The target is peptide deformylase from Elusimicrobium minutum, and the starting binder is a 112-residue nanobody that the model cannot place on it with any certainty. Nothing here was tested at the bench: every structure and every effect on binding is computed.

Target: MAVRRIVKYGEDILRQKLKPVDFKTLEPQLDAILQDMHDTCMSFQGAGLSANQIGLTHRIAMIFIPEKTPKGEAQKFKRYVVINPVIVSKKGCVTDEEGCLSLPGLWVEIERAESIVVHCLNEKGLPVEIHAKGFLAKALQHEIDHLDGKIFIDHADPKLKPEIKKELKKLSKNWS

Starting nanobody: EVQLVESGGGLVQAGGSLRLSCVASGISSLSIVVAWYRQPPGNERDWVATIIDDVTWYADSVKGRFTVSRDNAKNTLYLQMNSLEPEDTATYYCWDYGNDIWGQGTLVTVSS

Numbering runs sequentially along each chain, without an antibody scheme. Each candidate makes one replacement in the template, the best design so far.

## D100A

Problem: Binder D100, in CDR3, has no reliable contacts yet. Is D100A a predicted upgrade or downgrade?

Solution: A downgrade. The pose stays uncertain, so contacts cannot explain the loss.

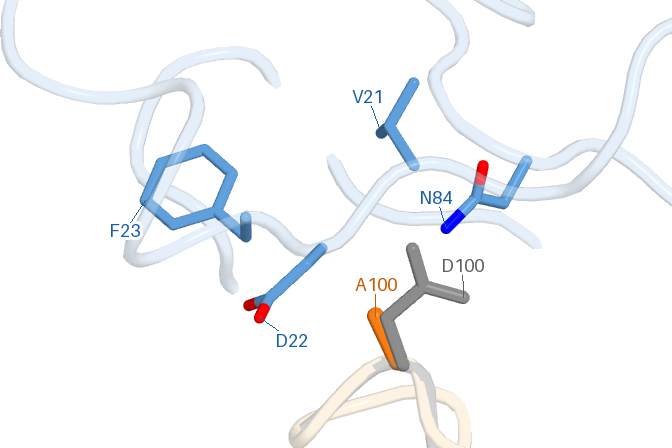
D100A near target V21, D22, F23 and N84, with the old binder overlaid on the new pose, the old side chain gray, the new orange and target residues blue. Here and below, any dashes link polar atoms that lie close in one sampled model; some don't hold up in repeat predictions, and the text doesn't count them.

## W57F

Problem: Binder W57, in CDR2, also lacks known partners. Should W57F be modelled to bind better or worse?

Solution: Better. A pose emerges, with F57 against target H119 and P127. The smaller ring may fit this strand surface more easily. W57F enters the template.

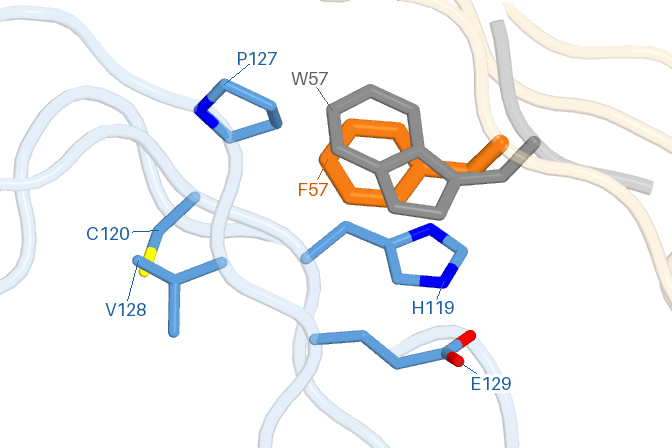
W57F beside target H119, P127, V128 and E129.

## Y97R

Problem: Binder Y97, in CDR3, hydrogen-bonds to target R59 and D148, makes a backbone hydrogen bond with K17, and rests against R59 and V86. What happens to predicted binding with Y97R?

Solution: It deteriorates sharply, and the pose becomes unreliable. A positive charge is probably unwelcome near target K17 and R59.

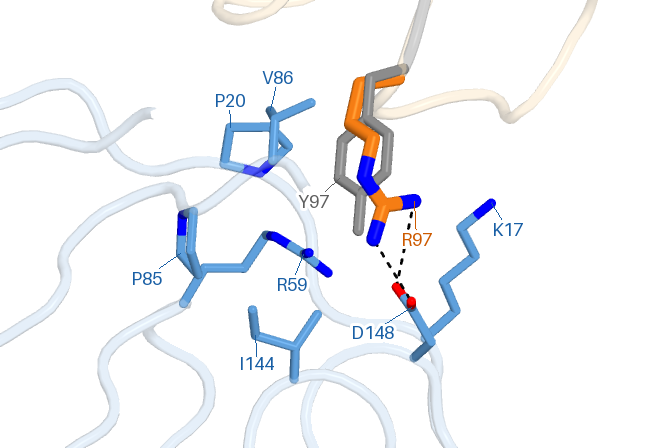
Y97R among target K17, R59, V86 and D148.

## F57R

Problem: Binder F57 lies against target H119 and P127. What would you expect from F57R?

Solution: Expect much weaker binding, with no dependable pose. A flexible, charged chain is likely a poor substitute for a nonpolar ring here.

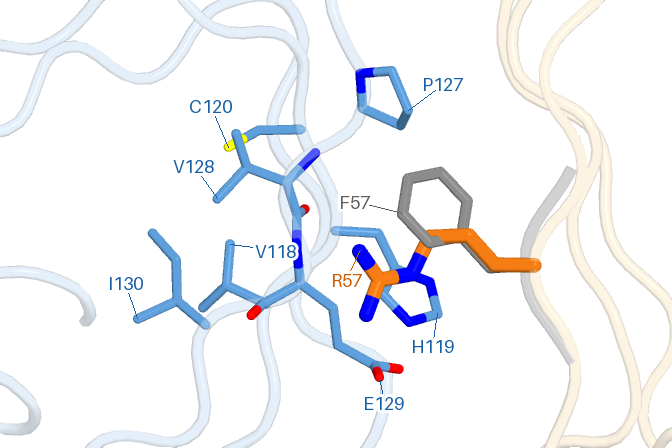
F57R overlaid on the earlier pose, near target H119, P127 and E129.

## Y97F

Problem: Y97F removes the hydroxyl from the binder ring that meets target R59, V86 and D148. Is it a computed upgrade or downgrade?

Solution: A downgrade, and the placement turns uncertain. The ring's bulk may be harder to accommodate without hydrogen bonds to compensate.

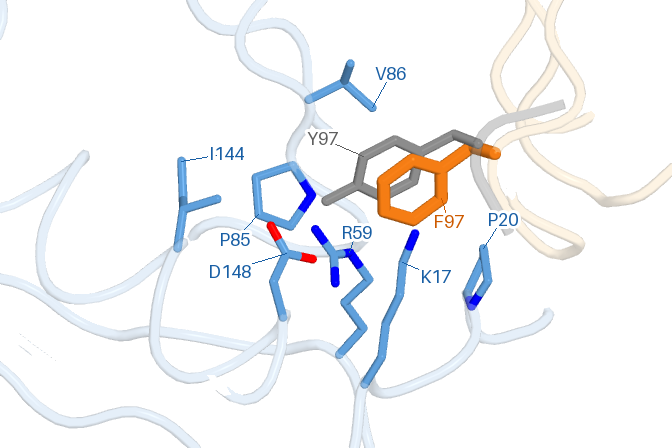
Y97F among target R59, V86 and D148.

## D53W

Problem: Binder D53, in CDR2, touches the like-charged target D22 and hydrogen-bonds to the backbone of F23. Is D53W worth ordering, going by prediction?

Solution: No; predicted binding drops steeply and the pose dissolves. Losing the hydrogen bond and adding bulk probably outweigh any relief from repulsion.

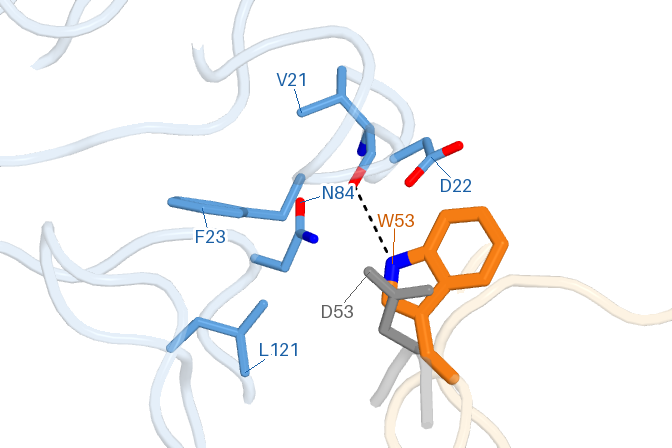
D53W near target D22 and F23.

## I52T

Problem: Binder I52, in CDR2, sits against target H119, C120 and L121. What does I52T do to modelled binding?

Solution: It deteriorates badly, leaving no settled pose. Threonine is probably too short to cover this largely nonpolar patch.

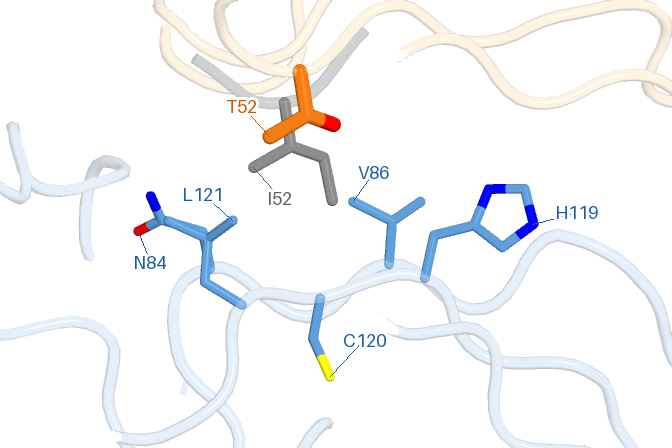
I52T facing target H119, C120 and L121.

## G98Q

Problem: Binder G98, in CDR3, only grazes target K17, K19 and P20. What should we expect from G98Q?

Solution: Expect roughly unchanged binding. Q98 leans on target K19, and binder Y97 on K17, but these contacts apparently add little. The template keeps glycine.

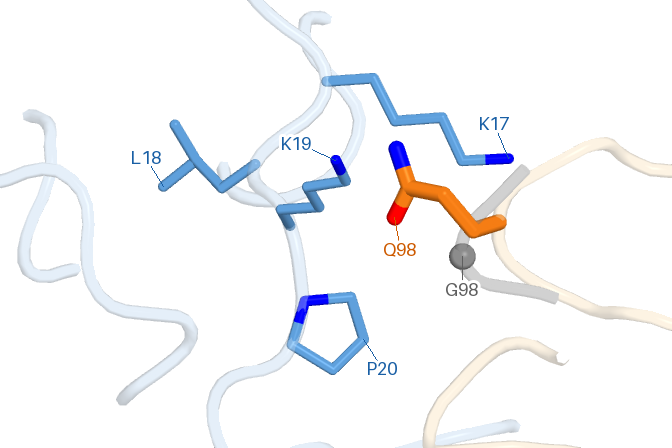
G98Q beside target K17, K19 and P20.

## V33A

Problem: Binder V33, in CDR1, contacts target P20 and V86. Is V33A a predicted step up or down?

Solution: A step down, with the pose in doubt. Removing two methyl groups likely leaves a gap between nonpolar surfaces.

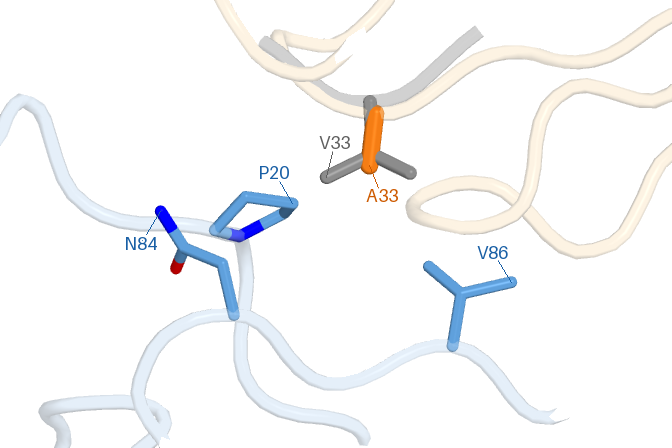
V33A near target P20 and V86.

## I52M

Problem: I52M puts a longer, flexible chain where binder I52 meets target H119, C120 and L121. Does the model rate binding better or worse?

Solution: Neither; it is about the same. M52 keeps those partners and adds target N84 and V86. Other contacts reshuffle: binder V33 trades target V86 for N84, while binder Y97 exchanges its hydrogen bond to D148 for one to the P85 backbone. Gains and losses seem to cancel, and isoleucine stays.

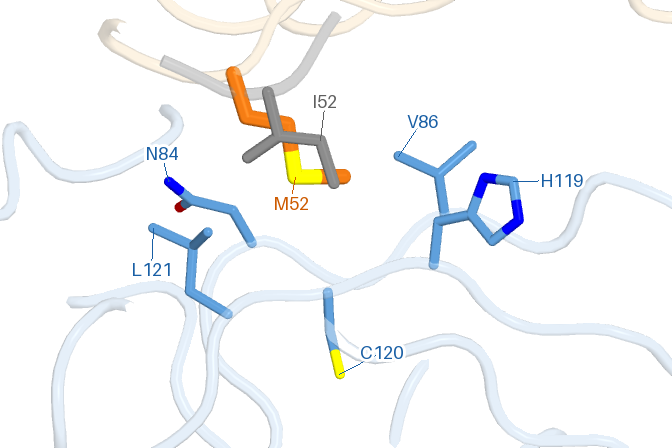
I52M among target N84, V86, H119, C120 and L121.

## T50Y

Problem: Binder T50, in CDR2, hydrogen-bonds to target H119. How does predicted binding respond to T50Y?

Solution: It falls a long way, and no trustworthy pose remains. Tyrosine probably carries its hydroxyl too far out and crowds the site.

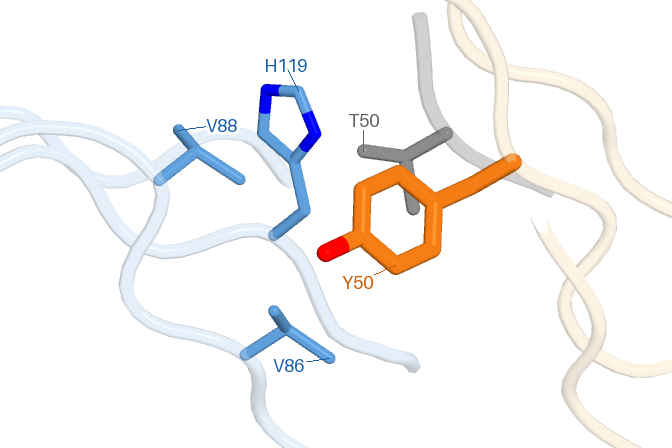
T50Y near target V86, V88 and H119.

## Y97W

Problem: Y97W enlarges the binder ring lying by target R59, V86 and D148. What would you expect?

Solution: Expect weaker binding and an unresolved pose. The indole may be too bulky, and it cannot reproduce tyrosine's hydrogen-bond geometry.

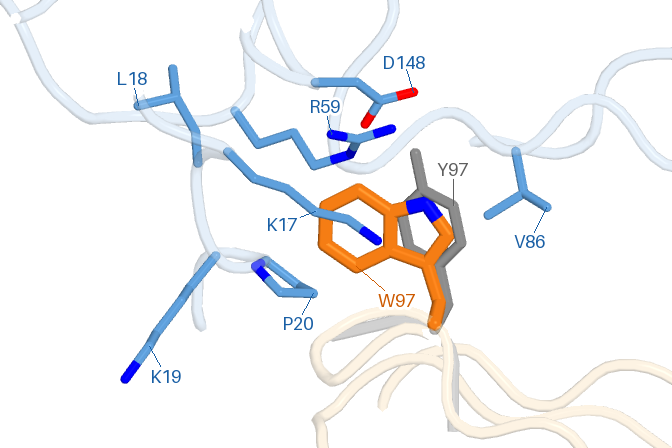
Y97W among target K17, R59, V86 and D148.

## I52Y

Problem: I52Y brings an aromatic ring to the binder position touching target H119, C120 and L121. Is it a modelled upgrade or downgrade?

Solution: A large upgrade. Y52 retains those contacts, reaches target P127 and hydrogen-bonds to the backbone of N84. Binder T50 and Y97 gain packing, while binder I32 leaves target P20, V21 and D22. A broad ring with a polar tip seems to suit this patch, covering its side chains while anchoring to backbone. I52Y joins W57F in the template.

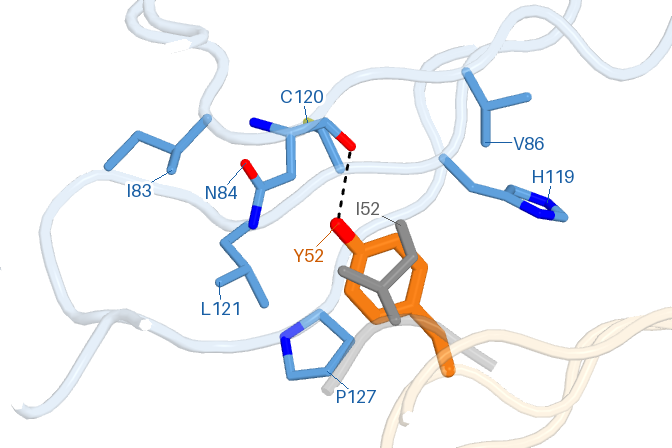
I52Y among target N84, H119, C120, L121 and P127.

## Y52L

Problem: Binder Y52 spans target H119, C120, L121 and P127 and bonds to the N84 backbone. Is Y52L predicted to bind better or worse?

Solution: Much worse. L52 still touches H119, C120 and L121, but loses P127 and the hydrogen bond, and the pose shifts. Nonpolar contact alone apparently cannot match tyrosine's reach and anchoring.

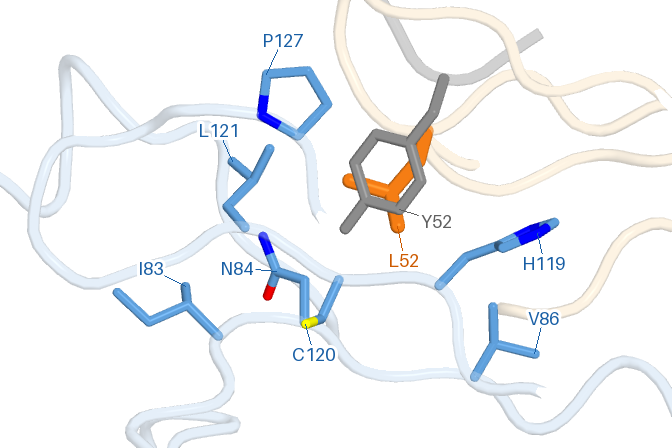
Y52L among target N84, H119, L121 and P127.

## Y97G

Problem: Binder Y97 now rests on target P20, N84 and V86 and hydrogen-bonds to R59 and the P85 backbone. What happens to computed binding with Y97G?

Solution: It improves greatly. G97 makes no persistent target contact and binder D100 loses a salt bridge to target K17, yet binder framework residue Y37 gains contact with target V88. Contacts explain this only partly. Removing the ring may let CDR3 relax and the framework settle onto the strands. Y97G is carried forward.

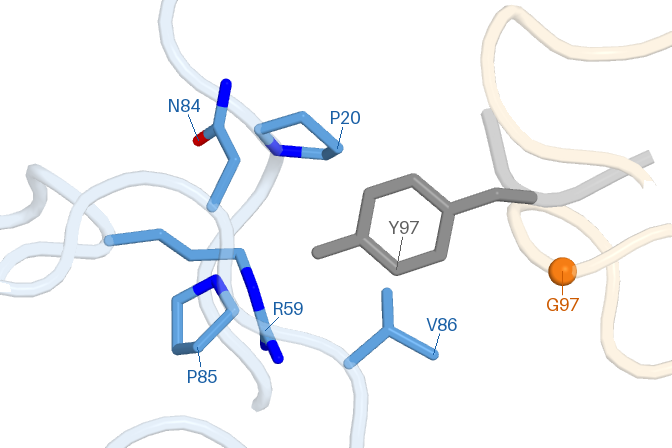
Y97G near target P20, R59, N84, P85 and V86.

## F57H

Problem: Binder F57 now covers target H119, P127, V128 and E129. What would you expect from F57H?

Solution: Expect far weaker binding, with the pose no longer secure. Histidine is aromatic, but probably too small and polar for this spot.

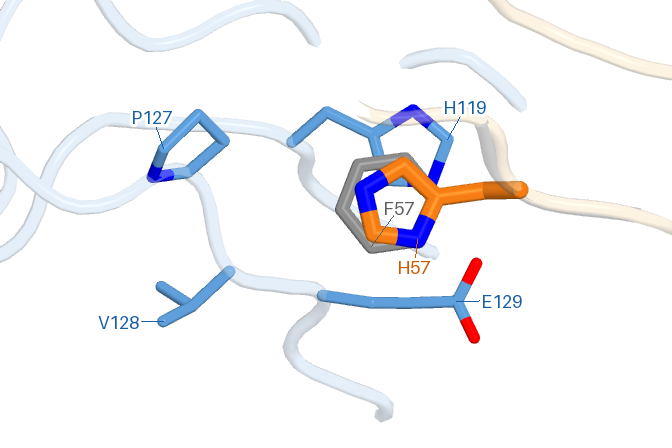
F57H overlaid on the earlier pose, near target H119, P127, V128 and E129.

## What the target wants

The best design is I52Y/W57F/Y97G, with a confidently modelled interface and far better predicted binding than the start.

Final nanobody: EVQLVESGGGLVQAGGSLRLSCVASGISSLSIVVAWYRQPPGNERDWVATIYDDVTFYADSVKGRFTVSRDNAKNTLYLQMNSLEPEDTATYYCWDGGNDIWGQGTLVTVSS

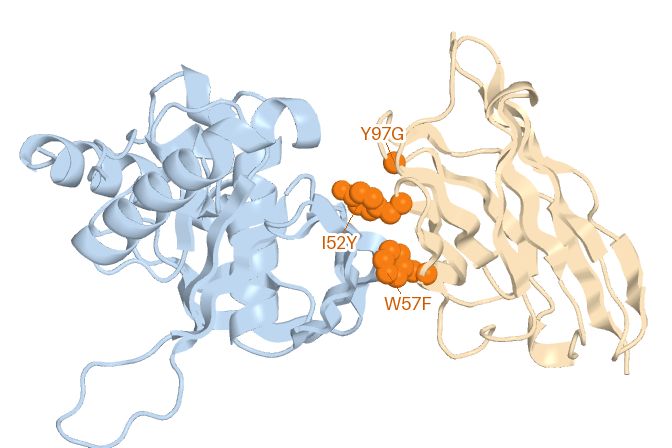
The final complex, with the target pale blue, the binder pale orange and the changed side chains as orange spheres.

The predictions favor covering the target's strands around V86, V88, H119 and P127, chiefly with CDR2. Binder position 52 does best with tyrosine, which combines broad packing with a hydrogen bond to the target's N84 backbone. Position 57 prefers phenylalanine to larger, more polar or charged side chains. At position 50, compact threonine hydrogen-bonds to target H119, and tyrosine fares badly.

Other binder residues complete the modelled interface, though none was varied. V55 touches target P127, and W95 meets V86. In the framework, Y37 packs against target V88 and bonds to its backbone, W47 contacts V88 and H119, and D46 forms a salt bridge with K91.

At binder position 97, the predictions favor glycine, despite tyrosine's many contacts. Arginine, phenylalanine and tryptophan all did worse than tyrosine, although they were tried before Y52 arrived. Results on earlier templates also argue against tryptophan at binder position 53 and alanine at 33 or 100.